Designing a minibinder for a molybdopterin synthase subunit

The target was the molybdopterin synthase sulfur carrier subunit from Aedes aegypti.

Target sequence: MSQGHRSEEVVRVNLLFFAKSRELVGTSSLDNFPLATSGGHLSGSAVLGTICERFPELVAIRDSVIIAHNEQYCEDLTEPISLADGDEIAVIPPIAGG

Starting binder sequence: SLLDDPNAPVSESQAFRAMQKYIQEYIASGRTESARKESIRRLEKLLKRAVDEDGAKLLRYAINYLER

Nothing was measured in the lab; every structure and outcome here is a computed prediction.

The first candidate changed the binder's glutamine 24 to arginine and aspartate 54 to lysine, which seemed not to matter for predicted binding. Neither version could be placed reliably on the target, so there were no contacts to compare. The starting design remained the baseline.

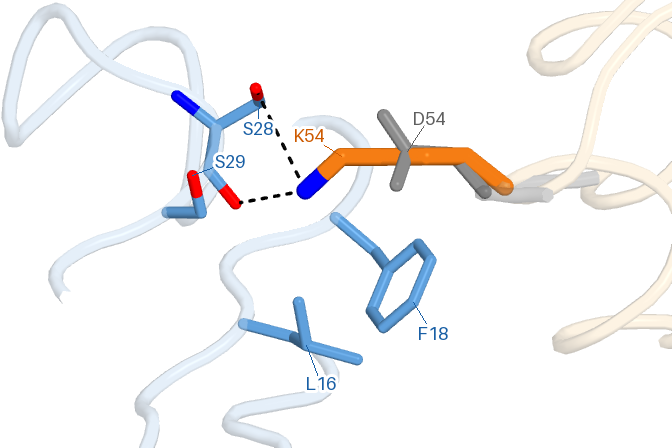
Aspartate 54 to lysine, with the old side chain in gray, the new one in orange, and target residues Leu16, Phe18, Ser28 and Ser29 in blue. The close-ups each come from a single predicted structure, whose polar contacts are dashed; the description keeps to bonds found in a majority of the models.

Next, phenylalanine 16 to leucine and arginine 17 to glutamate were predicted to help binding greatly. The binder now had a defined pose, with Leu16 in its first helix resting against the target's Pro93 and Ile95, and Glu17 just brushing Ile95. Leucine plausibly suited that nonpolar loop, though neither mutation could be credited alone. Both entered the baseline.

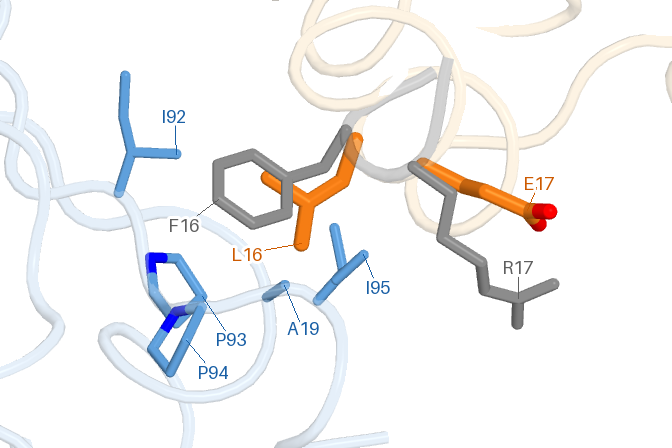
Phenylalanine 16 to leucine and arginine 17 to glutamate near target Pro93 and Ile95, with the old binder overlaid on the new pose.

The model suggested that isoleucine 27 to glutamate with tyrosine 65 to phenylalanine left affinity about where it was. In the third helix, Phe65 still lay against the target's Tyr73 and Glu75 but lost tyrosine's hydrogen bond to Glu75, while Glu27 brought a like charge near that acid. Gains elsewhere, including a hydrogen bond from binder Arg68 to target Gln72, may have compensated. Neither mutation was kept.

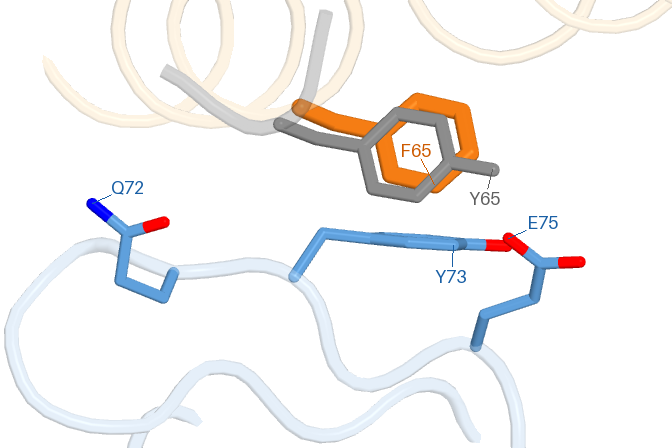
Tyrosine 65 to phenylalanine beside target Gln72, Tyr73 and Glu75.

There was reason to expect that glutamine 20 to methionine with aspartate 54 to valine made binding much weaker. Gln20 had touched the target's Ile66 and Ile95 and hydrogen-bonded to the backbone of Pro93. Asp54 had met target Phe18 and formed a salt bridge with Arg22. Nonpolar replacements could supply neither polar link, perhaps explaining why the pose became uncertain. The baseline stood.

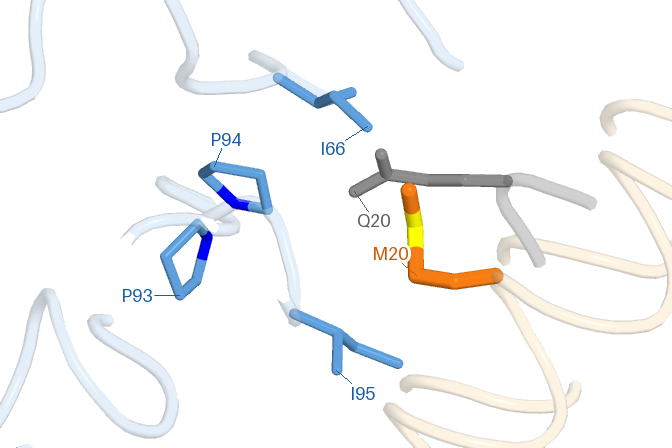
Glutamine 20 to methionine among target Ile66, Pro93, Pro94 and Ile95.

Aspartate 54 to glutamate and lysine 57 to phenylalanine yielded a binder predicted to grip far less firmly than the baseline. Both original third-helix residues had leaned on target Phe18, and the candidate had no dependable placement. Glutamate preserved the charge, so its extra length or the new ring at 57 may have fitted poorly. Both were dropped.

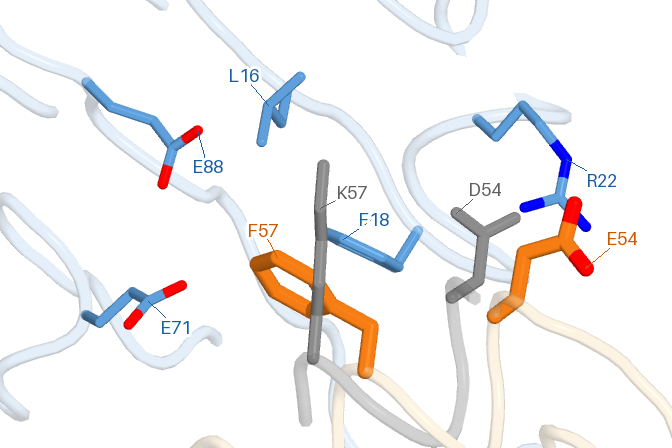
Aspartate 54 to glutamate and lysine 57 to phenylalanine near target Phe18, Arg22 and Glu88.

Leucine 16 to phenylalanine, arginine 36 to lysine and aspartate 54 to lysine together seemed to hurt predicted binding. Phe16 touched target Ala19, Ile92 and Pro93, giving up Ile95, while position 36 in the second helix made no lasting contact either way. Lys54 still met target Phe18 but traded the Arg22 salt bridge for a hydrogen bond to the Ser28 backbone. Binder Arg31 also lost its bridge to target Glu75, so the missing charge pairs may have outweighed the new contacts. The baseline was unchanged.

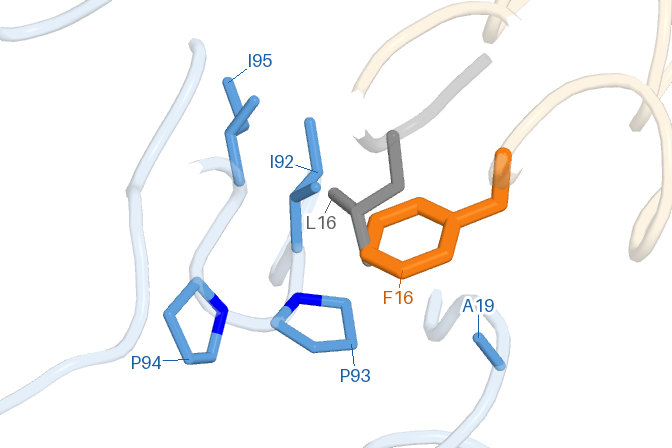
Leucine 16 to phenylalanine beside target Ala19, Ile92, Pro93 and Ile95.

For this binder, glutamate 12 to lysine, glutamine 20 to tryptophan and asparagine 64 to histidine were predicted to hinder binding severely. The original residues had hydrogen-bonded to the target backbone at Ala19, Pro93 and Glu71, respectively, and Glu12 had also paired with target Arg22. No reliable pose remained, with charge reversal and tryptophan's bulk both plausible causes. The candidate was discarded.

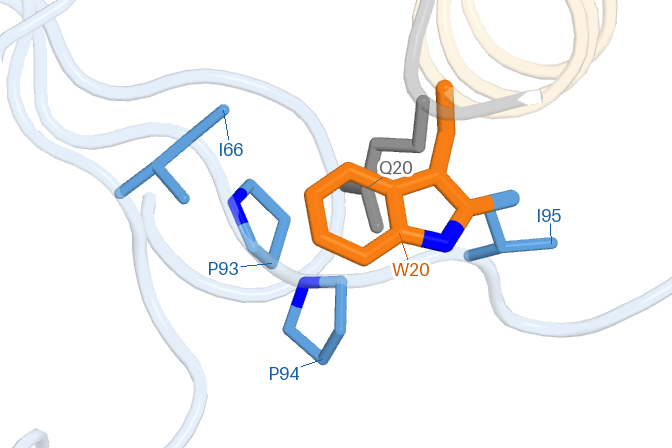
Glutamine 20 to tryptophan near target Ile66, Pro93, Pro94 and Ile95.

The model suggested that leucine 16 to valine with arginine 31 to lysine left affinity roughly unchanged. The shorter Val16 met target Ile92 in place of Pro93 and Ile95, and Lys31, in a binder loop, preserved the salt bridge to target Glu75. Keeping the same kinds of side chain was apparently enough, but neither mutation was carried forward.

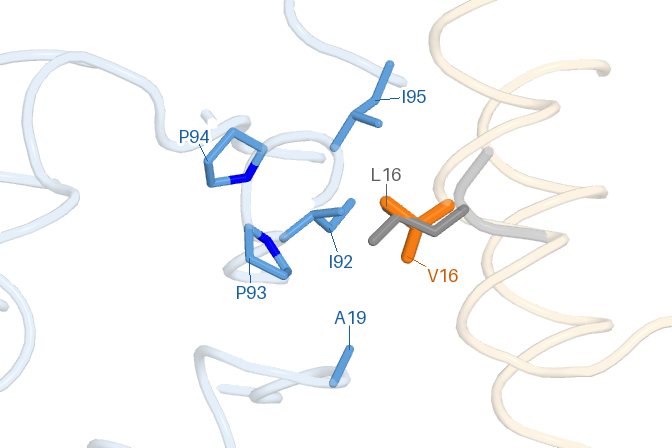
Leucine 16 to valine beside target Ile92, Pro93 and Ile95.

There was reason to expect that methionine 19 to serine with tyrosine 65 to phenylalanine made binding much stronger. Met19, in the first helix, had pressed against target Tyr73 and Ile92, whereas Ser19 only grazed Tyr73. Phe65 retained its packing without the hydrogen bond to target Glu75, and binder Tyr61 gained contact with Tyr73. The smaller serine may have let Tyr61 settle in. Phe65 had brought no gain earlier, but alongside a different mutation, so the credit could not be divided. Both joined the baseline.

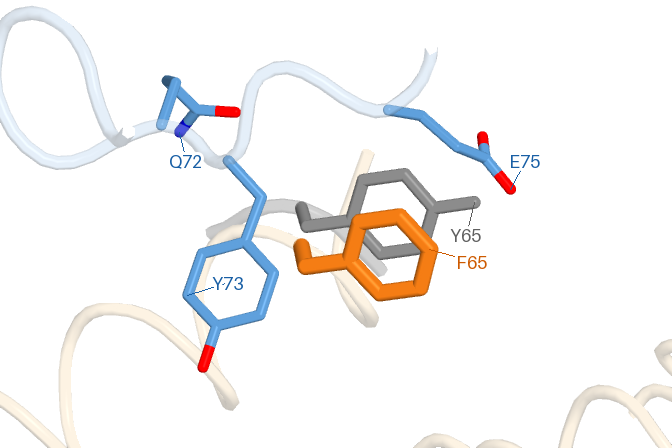
Tyrosine 65 to phenylalanine with target Gln72, Tyr73 and Glu75.

Arginine 31 to methionine, arginine 42 to lysine and alanine 62 to proline yielded a binder expected to hold on less firmly. Met31 gave up the salt bridge to target Glu75, while position 42 stayed out of steady contact. Pro62 met target Tyr73 more fully than alanine had, but binder Ile23 lost its contact there. The lost bridge, or proline straining the third helix, could explain the decline. None was kept.

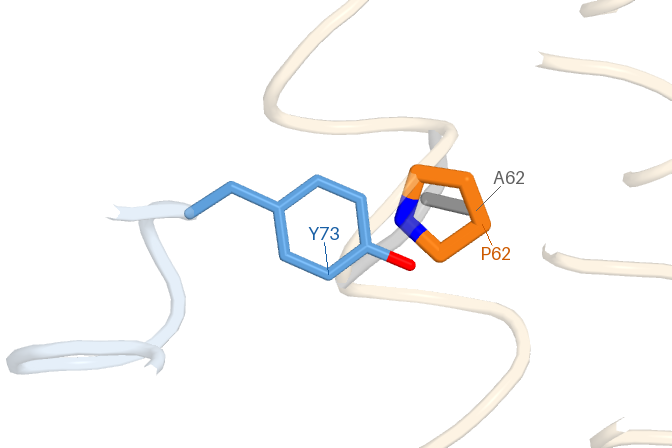
Alanine 62 to proline next to target Tyr73.

Glutamine 20 to histidine, isoleucine 23 to valine and isoleucine 27 to glutamate, all in the first helix, seemed to help predicted binding slightly. His20 preserved the hydrogen bond to the target's Pro93 backbone and the packing against Pro94 and Ile95, but lost the Ile66 contact and the bond to Ile95. Val23 made less contact with target Tyr73, and Glu27 sat near the similarly charged Glu75. These contacts did not explain the small gain, but all three mutations entered the baseline.

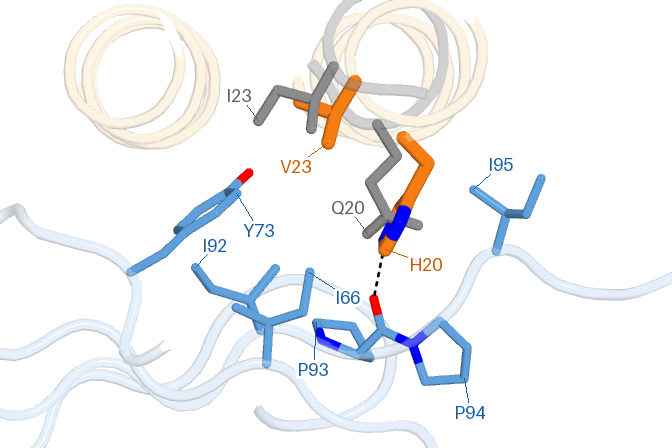
Glutamine 20 to histidine and isoleucine 23 to valine near target Ile66, Tyr73, Pro93 and Ile95.

Glutamate 12 to valine with glutamate 17 to leucine was predicted to hinder binding. Leu17 lay against target Ile95, as Glu17 had. Val12, however, lost the hydrogen bond and packing at target Ala19 along with the Arg22 salt bridge, making it the likelier cause. Binder Leu16 and His20 also shed some contact with the target's proline-containing loop. The baseline held.

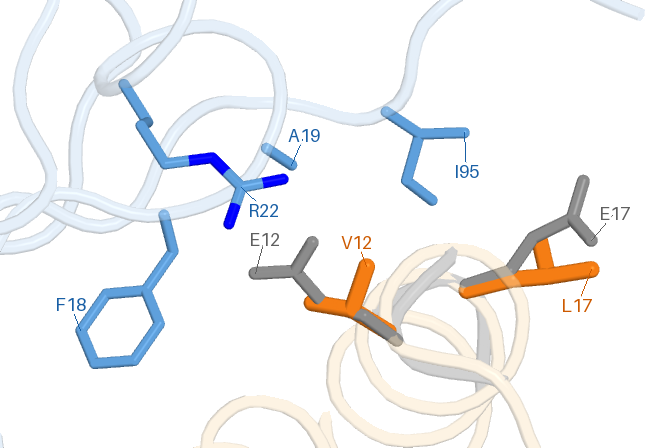
Glutamate 12 to valine and glutamate 17 to leucine with target Ala19, Arg22 and Ile95.

The model suggested that glutamate 12 to methionine with lysine 57 to tryptophan left affinity far lower than before. The pair removed an acid facing target Arg22 and put a large ring where lysine's flexible chain had rested on target Phe18. Either could have contributed to the loss of a clear pose, and neither was retained.

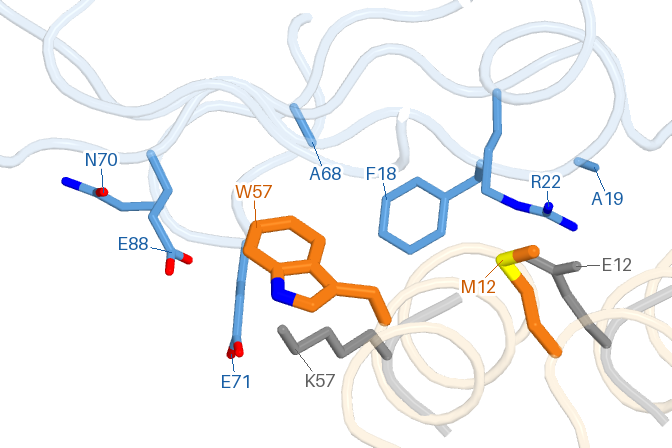
Glutamate 12 to methionine and lysine 57 to tryptophan near target Phe18, Ala19, Arg22 and Glu88.

There was reason to expect that histidine 20 to tyrosine with leucine 58 to tryptophan made binding much weaker. His20 had bonded to the target's Pro93 backbone, and Leu58, in the third helix, had nestled against target Phe18 and Ile92. The larger rings may have crowded these sites. The candidate could not be placed with confidence and was set aside.

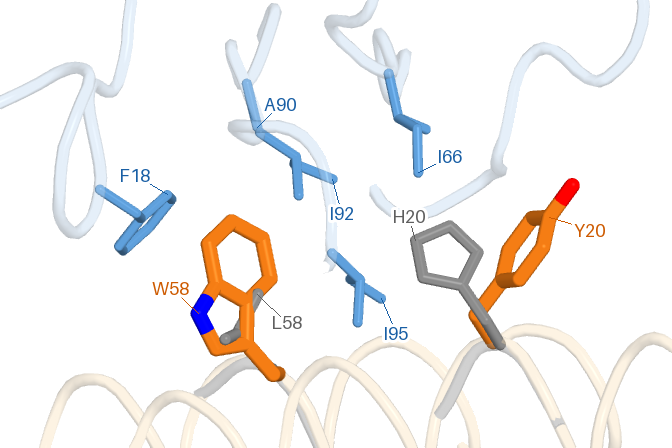
Histidine 20 to tyrosine and leucine 58 to tryptophan near target Phe18, Ile66, Ile92 and Ile95, with the old binder overlaid on the new pose.

Glutamate 12 to asparagine and histidine 20 to phenylalanine yielded a binder with a looser predicted grip. Asn12 scarcely reached target Arg22 and lost the hold on Ala19. Phe20 fitted against target Ile66, Pro94 and Ile95 but could not hydrogen-bond to Pro93. Binder Arg31 lost its salt bridge too, and new bridges from Lys57 and Arg60 to target Glu88 and Glu71 apparently did not compensate. The baseline stayed.

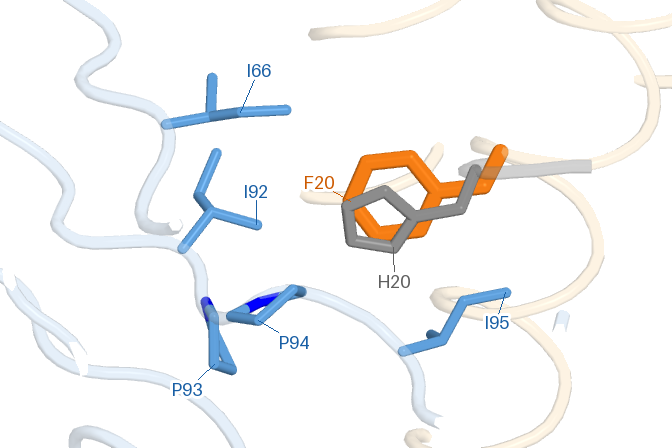
Histidine 20 to phenylalanine among target Ile66, Pro93, Pro94 and Ile95.

Leucine 16 to methionine, alanine 62 to isoleucine and phenylalanine 65 to tyrosine seemed to hurt predicted binding badly. Leu16 had touched target Pro93 and Ile95, while Ala62 and Phe65 sat by target Tyr73. No trustworthy pose emerged. Earlier designs had docked with Tyr65, so the longer Met16 or bulkier Ile62 seemed likelier causes, though neither was tested alone. The candidate was rejected.

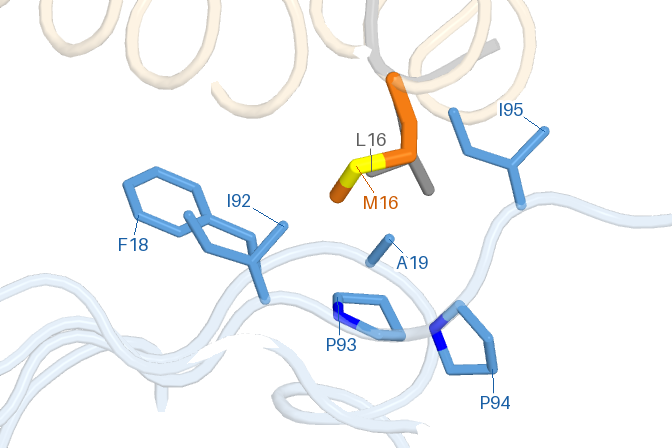
Leucine 16 to methionine near target Ala19, Ile92, Pro93 and Ile95.

The best design overall carried Leu16, Glu17, Ser19, His20, Val23, Glu27 and Phe65. It had a confidently modelled interface and was predicted to bind far better than the starting design.

Final binder sequence: SLLDDPNAPVSESQALEASHKYVQEYEASGRTESARKESIRRLEKLLKRAVDEDGAKLLRYAINFLER

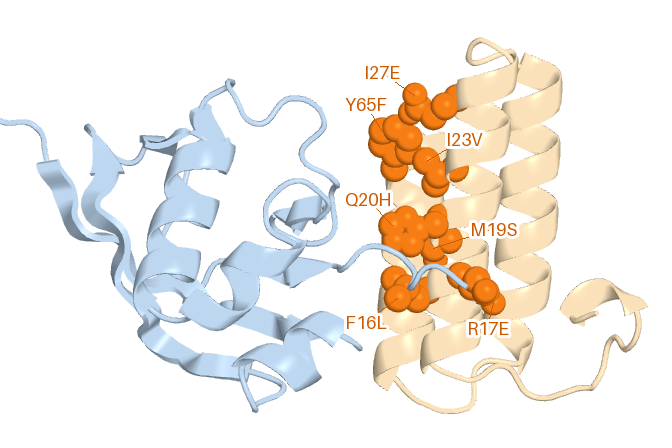
The final complex, with the target in pale blue, the binder in pale orange and side chains that differ from the start as orange spheres.

The predictions favored a binder that covered the target's nonpolar surface with two helices. In the third helix, an aromatic Tyr61 spanned target Phe18, Tyr73, Ile92 and their neighbors, flanked by Leu58, Phe65 and the flexible Lys57. In the first, position 16 suited a modest aliphatic residue, leucine or valine. Position 20 did best with histidine or glutamine, which could both pack against the target's loop and donate a hydrogen bond to its Pro93 backbone. A small serine at 19 was favored in combination with Phe65.

Around that core, the predictions favored Glu12 and Asp54 facing target Arg22, a positive residue at 31 facing target Glu75, and hydrogen bonds from Asn64 and Arg68 to target Glu71 and Gln72. They argued against replacing either acid, placing nonpolar side chains or larger rings at 20, adding aromatic bulk at 57 or 58, and putting proline or isoleucine at 62. Every candidate combined mutations, so each of these preferences remains an inference.